# Nanobody edits against a Neisseria DNA-binding protein

## The starting interface

The starting design is a nanobody modelled against a DNA-binding protein from Neisseria, possibly just one domain of it. Every structure and outcome here reflects how a prediction sees the interface, with nothing measured in a lab.

Target: MRRQAIDFKPLPYPQTPETAAAWFRKHGVCKAHWARYFGFERTVVEHLLRGKLKGNYGQSHEAAVKLGLKESV

Starting nanobody: QVQLQESGGGLVQAGGSLRLSCAVSGISVSIADTYWYRQAPGKQRELVAIIDDDGDPHYADSAKGRFTISRDNTKNTVYLQMDNLKPEDTAVYYCNANRGRASYWGQGTQVTVSS

Computed backbone of the complex, before any changes:
């Protein structure tokens, strides 16, 4: 069955950038499609997964929470 | 009250350079992530660059090697230096500041690159 993942899910907390990146590989989930589904820029998600962006504010924080890098409060 | 005002746009020949400014009031750029976006006619708005609260730059693929984002904390202003401009860089450029859950946008500045 050809299937676009129509219902992407957040990653469980806690993650490191490394374990989160591995999650995408393990589950065969395209980072770009995951980012688009949740309304995030691909650059934001990629830089969070490389540990370059801290995820402190706005979209970067929301993406960090969905990636399991930060706990939702 | 937070306000963002872009400036520095205009008409420039291909191969030329422009420096855009985003003057921010009401919040410090040092406690926000600031983004530059652009939107060409008939296209979706696309990210160009980010400067995070630590001052570290991040670039979309389309901007790498030609554009530089920077900021001046004393003027509370974020800059986008655009070099080697091409006609496909023609767009309205917007700055966007993010703090907590709040997101603030400027009105945009037109950049037009003639061949």
């Amino acid at each position: 069955m050809r299937r676009q993942a129509i219902d992407f899910k957040p990653l469980p907390y806690p993650q490191t950038p490394e374990t989160a990146a591995a999650w995408f590989r393990k589950h065969g989930v395209c980072k770009a499609h995951w980012a688009r589904y949740f309304g995030f820029e691909r650059t934001v998600v990629e830089h969070l997964l490389r540990g370059k962006l801290k995820g402190n504010y706005g979209q970067s924080h929301e993406a960090a929470v969905k990636l399991g890098l930060k706990e939702s409060v | 009250q937070v306000q963002l005002q872009e400036s520095g746009g205009g008409l420039v020949q291909a191969g030329g350079s422009l420096r855009l400014s985003c003057a921010v009031s009401g919040i410090s750029v040092s406690i926000a992530d600031t983004y530059w976006y652009r939107q060409a006619p008939g296209k979706q708005r696309e990210l160009v660059a980010i400067i995070d609260d630590d001052g570290d730059p991040h670039y979309a693929d389309s901007a790498k090697g030609r554009f530089t984002i920077s900021r001046d904390n004393t003027k509370n202003t974020v800059y986008l230096q655009m070099d080697n401009l091409k006609p496909e860089d023609t767009a309205v450029y917007y700055c966007n500041a993010n703090r907590g859950r709040a997101s603030y946008w400027g009105q945009g500045t037109q950049v037009t690159v003639s061949s």

Numbering is sequential along each chain, without an antibody scheme. In CDR1, Asp33 touches target Tyr57 and hydrogen-bonds to target Ser60, while Tyr35 meets target Val44. In CDR2, Asp53 also touches Tyr57, Asp54 forms a salt bridge with target Lys54, and His58 lies against target His47, Lys52 and Leu53. CDR3 reaches target Gly58 through Asn98 and Gly100. Framework Tyr37 and Leu47 cover target Glu41 and Thr43, and framework Lys64 sits near the like charge of target Arg50.

Edits always name binder residues. Each mutant is built on and compared with the parent, the best design so far.

## CDR2 and the target's Lys52–Gly58 loop

The first mutant combines Ile31Leu, Asp52Tyr and Asp53Gln. Ile31 grazes target Tyr57, Asp52 grazes target Lys52 and Leu53, and Asp53 rests on Tyr57. Predicted binding is weaker, and the complex has no reliable pose. Removing two acids near a lysine-bearing loop may be the cause.

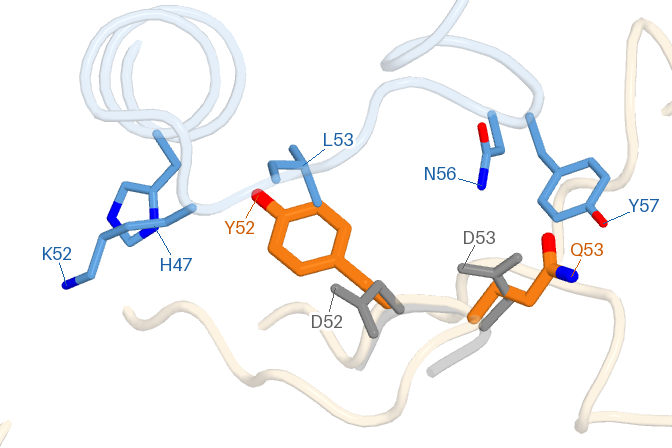
Asp52Tyr and Asp53Gln overlaid on the parent's pose near target Lys52, Leu53 and Tyr57, with old side chains gray, new ones orange and target residues blue. These views use one predicted model apiece and draw its polar contacts as dashes; the description keeps to bonds found in a majority of the models.

Next come Ile31Ser, His58Tyr and Gly100Lys. Ile31 lies at the edge of target Tyr57, His58 hydrogen-bonds to target His47, and Gly100 has a backbone hydrogen bond with target Gly58. The set is predicted to be harmless, with no real gain. Tyr58 keeps the packing but hydrogen-bonds to the backbone of target Lys52 instead, and Lys100 retains the backbone bond. One polar contact may simply substitute for another.

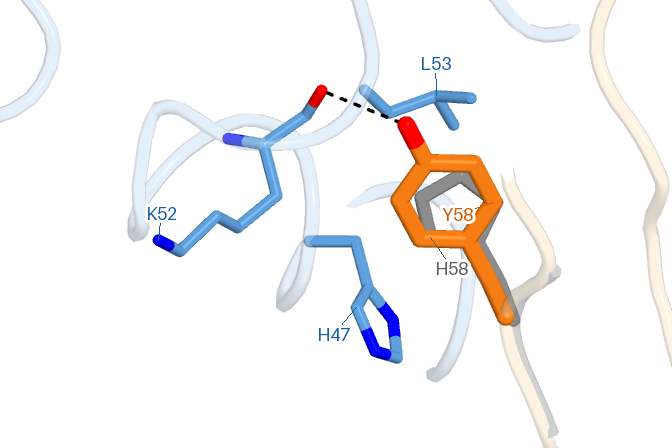
His58Tyr beside target His47, Lys52 and Leu53.

Ile31Ser returns with His58Phe and Asn98Glu, altering the light Tyr57 contact, the ring on target His47, Lys52 and Leu53, and a residue against target Gly58. The result is a large predicted gain, and this mutant becomes the parent. Phe58 keeps the packing without a hydrogen bond, Glu98 bonds to the backbone of target Gln59, and binder Asp52 gains a salt bridge to target Lys54, though binder Tyr35 loosens from Val44. A nonpolar ring plausibly suits Leu53 and the hydrocarbon stem of Lys52, but no edit can be credited alone.

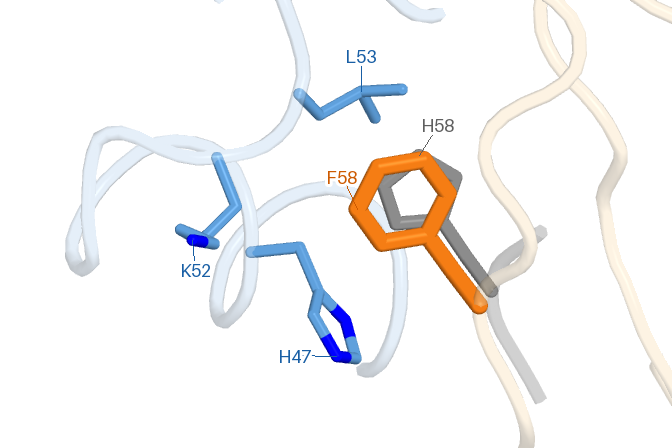
His58Phe among target His47, Lys52 and Leu53.

Asp53Trp, Phe58Tyr and Gly100Lys follow. Asp53 now both touches and hydrogen-bonds to target Tyr57, Phe58 fills the patch by target His47, and Gly100 holds the backbone of target Gly58. The mutant comes out far behind in the prediction, with no dependable pose. Tyr58 and Lys100 were tolerated together earlier, so the bulky Trp53 is the main suspect.

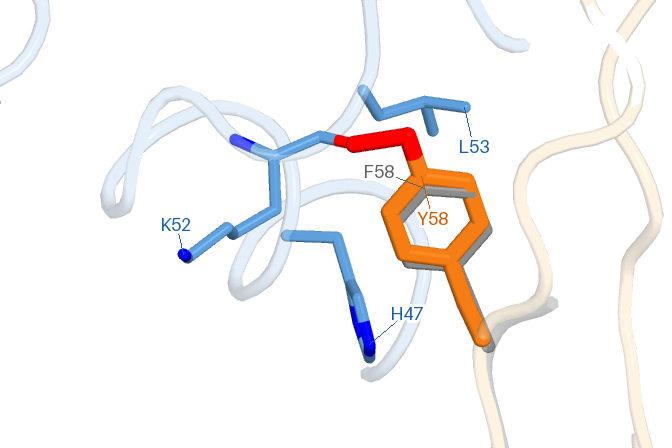
Phe58Tyr with target His47, Lys52 and Leu53.

Asp52Tyr, Asp53Ser and Asp54Asn replace two salt-bridge partners of target Lys54 and the residue bonded to target Tyr57. This is predicted to be very harmful, and no placement is convincing. Neutralizing the whole run probably leaves Lys54 short of countercharge.

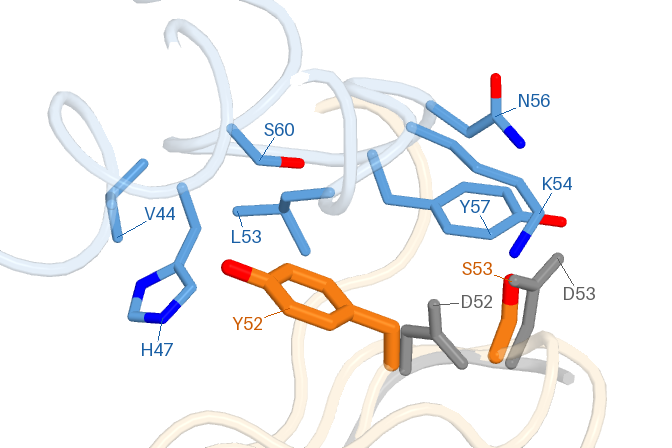
Asp52Tyr and Asp53Ser laid onto the parent's pose near target Leu53, Lys54 and Tyr57.

Another mutant carries Asp54Glu, Arg99Ile and Gly100Ala. Asp54 pairs with target Lys54, Arg99 brushes target Tyr57, and Gly100 bonds to target Gly58. Predicted binding is weaker. Glu54 keeps its salt bridge, but binder Asp52 loses its own, and the hydrogen bonds from binder positions 53 and 100 disappear. The longer acid may disturb its neighbors, although the CDR3 edits could equally be responsible.

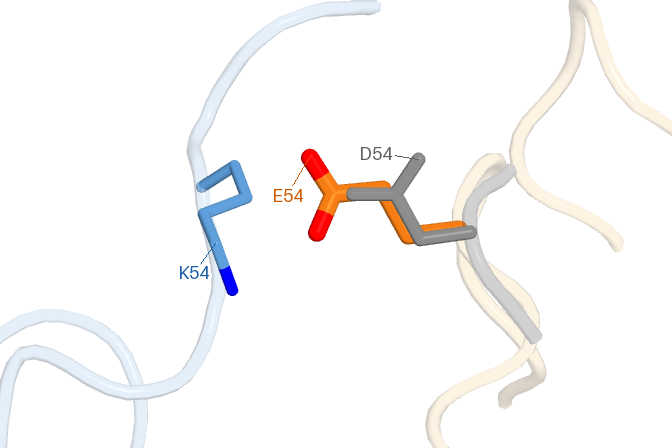
Asp54Glu next to target Lys54.

Asp56Gly, Phe58Ile and Tyr59Leu change a further salt-bridge partner of target Lys54, the ring by target His47, and a residue skimming target Thr43 and His47. The outcome is a predicted loss. Gly56 and Leu59 make no lasting contact, Ile58 no longer packs against target Lys52, and binder Asp52 loses its salt bridge. Less charge and less covered surface probably both count.

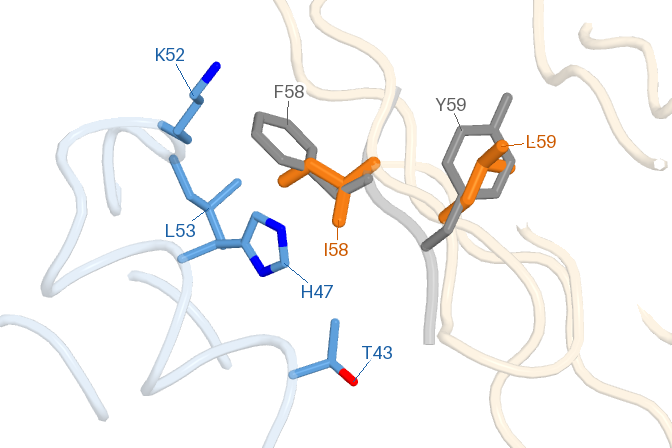
Phe58Ile and Tyr59Leu near target Thr43, His47, Lys52 and Leu53.

Phe58Tyr and Tyr59Phe swap the rings near target His47, while Gly100Arg changes the backbone partner of target Gly58. This mutant comes out behind in the prediction. Tyr58 again bonds to the backbone of target Lys52, Phe59 stays peripheral, and Arg100 only skims the target loop. The lost Gly58 bond, with no packing to replace it, may outweigh the new one.

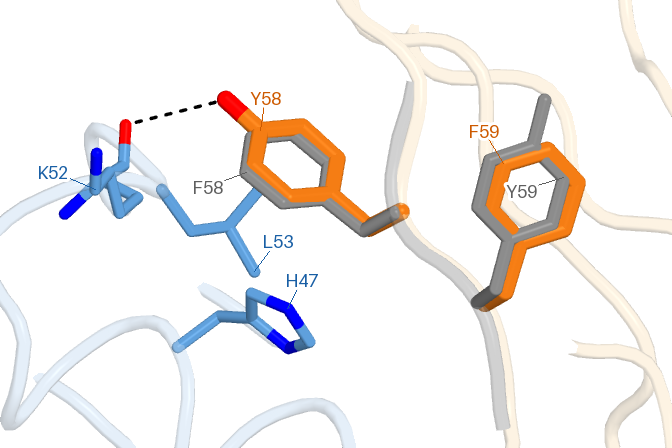
Phe58Tyr and Tyr59Phe beside target His47, Lys52 and Leu53.

## CDR1, CDR3 and the surroundings of target Tyr57

Thr34Ile, Arg99Ser and Gly100Lys are made together. Thr34 has no regular target contact, Arg99 grazes target Tyr57, and Gly100 bonds to target Gly58. The combination is predicted to be helpful and becomes the parent. Lys100 trades the backbone bond for packing on Tyr57, while Ile34 stays off the target and Ser99 touches it only lightly. Binder Lys64 leaves target Arg50, though Asp33 loses its Tyr57 packing and Glu98 its Gln59 bond. A lysine stem on an aromatic ring and less charge repulsion could both help, but the edits are not separated.

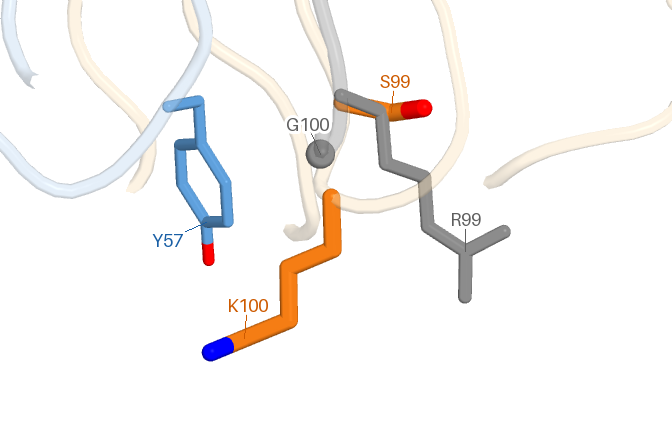
Gly100Lys and Arg99Ser near target Tyr57.

Tyr35Asn, Ile50Tyr and Asp53Tyr alter light contacts around target Val44 and the hydrogen bond to target Tyr57. Predicted binding is much weaker, with no trustworthy pose. Replacing Asp53 again coincides with losing the pose, though crowding by Tyr50 could contribute.

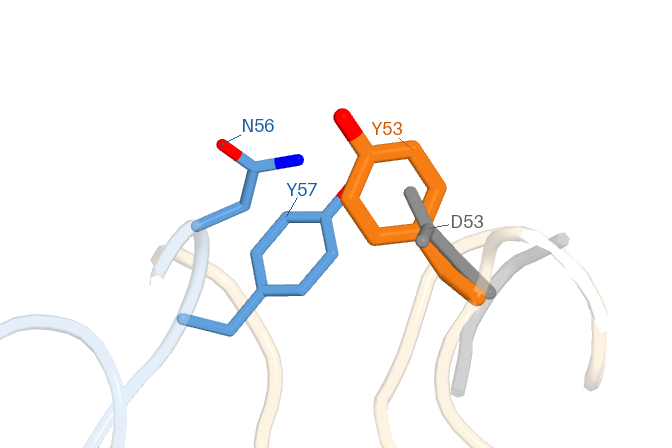
Asp53Tyr superimposed on the parent's pose by target Asn56 and Tyr57.

Ser28Thr changes a CDR1 residue with no persistent target contact. The prediction is essentially unchanged, and the parent stays. Thr28 also remains off the interface, where an extra methyl group presumably matters little.

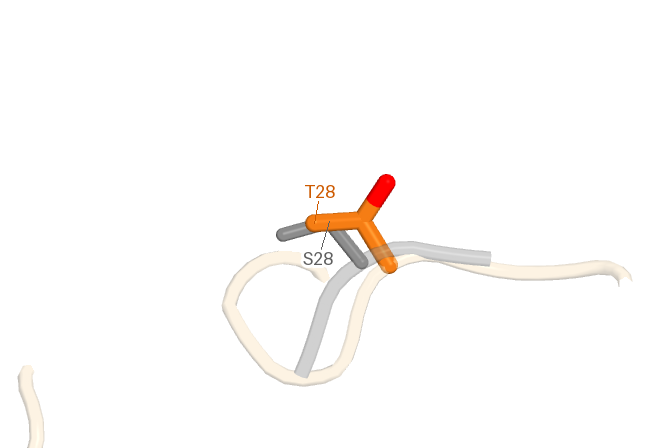
Ser28Thr, with no target residue near enough to draw.

Ser31Pro, Ile50Met and Ser99Glu all affect glancing contacts: Ser31 and Ser99 near target Tyr57, and Ile50 near target Thr43 and Val44. The result is a large predicted loss. Met50 and binder Asp52 now pack on target Leu53, Asp52 gives up target Lys54, and binder Asp53 moves its hydrogen bond from target Tyr57 to Asn56. Glu98 regains its Gln59 bond, but the rearrangement of CDR2 may cost more than the new contacts return.

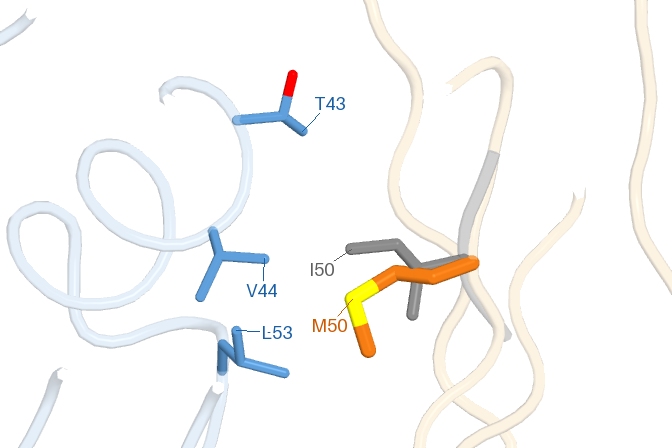
Ile50Met among target Thr43, Val44 and Leu53.

Ser99Gln alone lengthens a residue that brushes target Tyr57 and Gly58. It is predicted to be harmful. Gln99 gains a backbone bond to Gly58, and binder Asp33 and Glu98 recover their earlier contacts, but binder Lys64 again approaches target Arg50. That repulsion might contribute, though the contacts give no clear explanation.

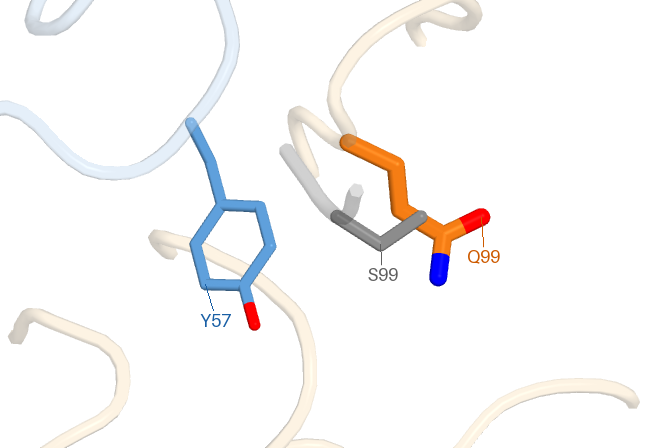
Ser99Gln beside target Tyr57.

Glu98Tyr replaces the acid lying against target Gly58. The mutant falls far behind in the prediction and has no settled pose. As a single edit, it shows that position 98 is sensitive, perhaps because the ring is too bulky or the charge is needed.

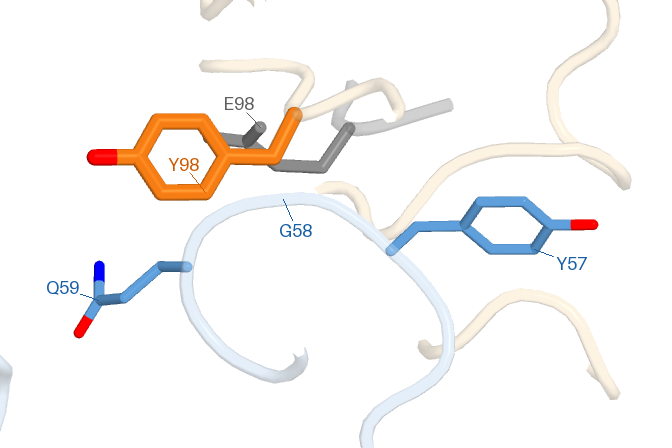
Glu98Tyr near target Tyr57, Gly58 and Gln59.

Ala102Gly trims a CDR3 residue that makes no consistent contact with the target. Predicted binding is stronger, and the edit is carried forward. Gly102 stays off the target too, but binder Asp33 packs on target Tyr57 again. The effect is probably indirect, with glycine letting CDR3 settle more comfortably.

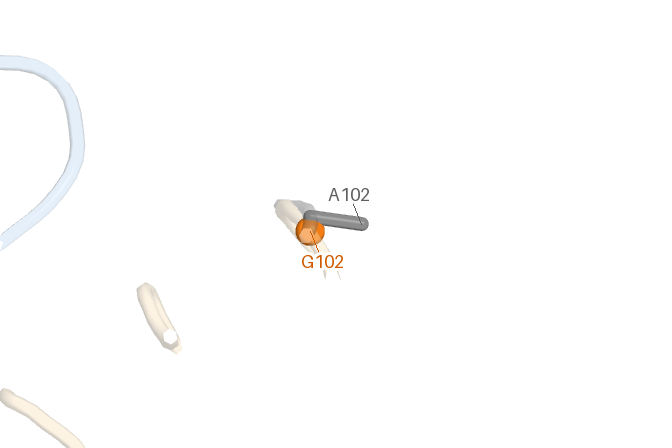
Ala102Gly, with no target residue close enough to show.

## The patch at target His47, Lys52 and Leu53

Asp52Asn, Asp56Glu and Phe58Leu are combined. Asp52 pairs with target Lys54, Asp56 now only grazes it, and Phe58 covers the patch. The set is predicted to be harmful. Asn52 bonds to the backbone of target Lys52, Glu56 forms a salt bridge with that lysine, Leu58 keeps the ring's partners, and binder Ile50 packs on target Leu53. These contacts apparently fail to offset losing the Lys54 pairing and the ring.

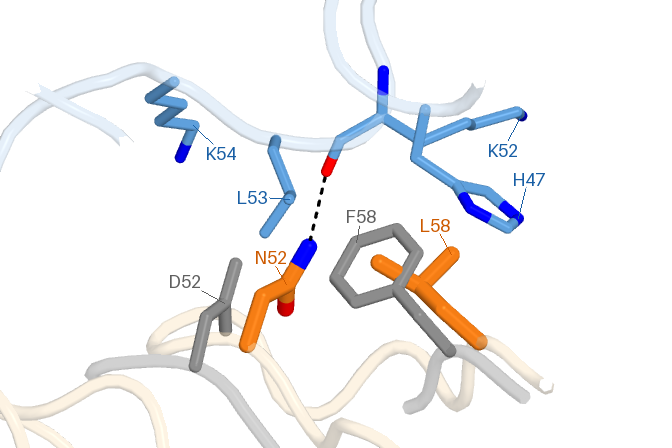
Phe58Leu and Asp52Asn with target His47, Lys52, Leu53 and Lys54.

Phe58Leu by itself changes only the side chain on target His47, Lys52 and Leu53. It comes out behind in the prediction. Leucine touches the same residues, so the broader, flatter phenyl ring probably fits them better. This edit could account for some of the preceding loss.

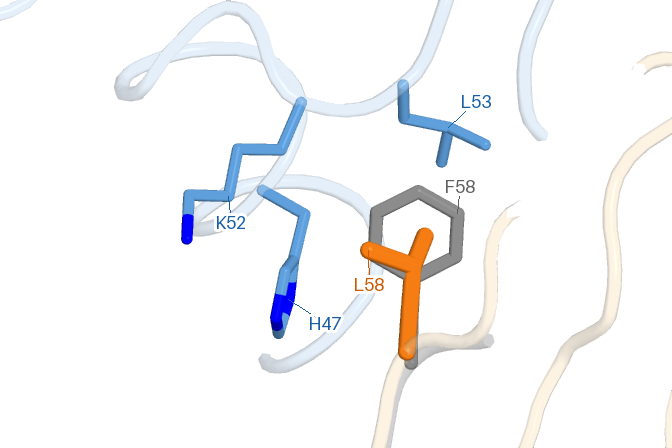
Phe58Leu against target His47, Lys52 and Leu53.

## The resulting design

The best design is the Ala102Gly mutant, which also carries Ile31Ser, Thr34Ile, His58Phe, Asn98Glu, Arg99Ser and Gly100Lys. Its predicted binding is far stronger than that of the start, and confidence in the modelled interface is moderate.

Final nanobody: QVQLQESGGGLVQAGGSLRLSCAVSGISVSSADIYWYRQAPGKQRELVAIIDDDGDPFYADSAKGRFTISRDNTKNTVYLQMDNLKPEDTAVYYCNAESKRGSYWGQGTQVTVSS

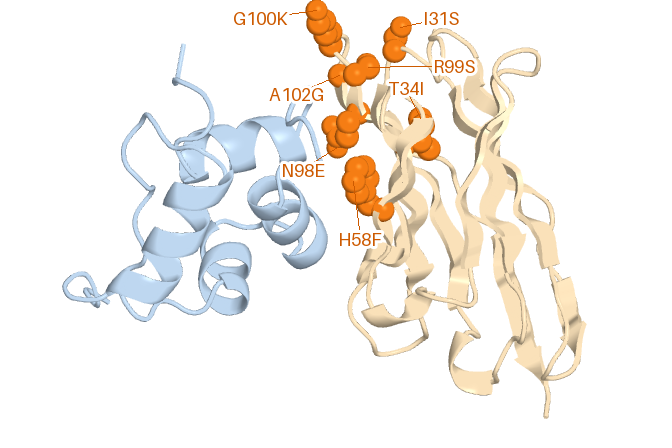
The whole final complex, with the target pale blue, the binder pale orange and side chains that differ from the start as orange spheres.

## What the target wants

The predictions favor short acids at binder positions 52 and 54, paired with target Lys54, and phenylalanine at 58 on target His47, Lys52 and Leu53. Around target Tyr57 and Gly58, they favor Asp53 hydrogen-bonded to the tyrosine, with Asp33, Glu98 and Lys100 packed alongside. Serine at 99 and glycine at 102 suit CDR3 despite little or no direct contact. Framework Tyr37 and Leu47 cover target Glu41 and Thr43, but their preferences are untested.

The predictions disfavor leucine at 58, tyrosine at 98 and glutamine at 99, each tested alone. They also argue against stripping acids from CDR2: every mutant replacing Asp53 loses a reliable pose, although it is never edited alone. Extra contacts are no guarantee of a predicted gain, especially when they displace those with target Lys54 and Tyr57.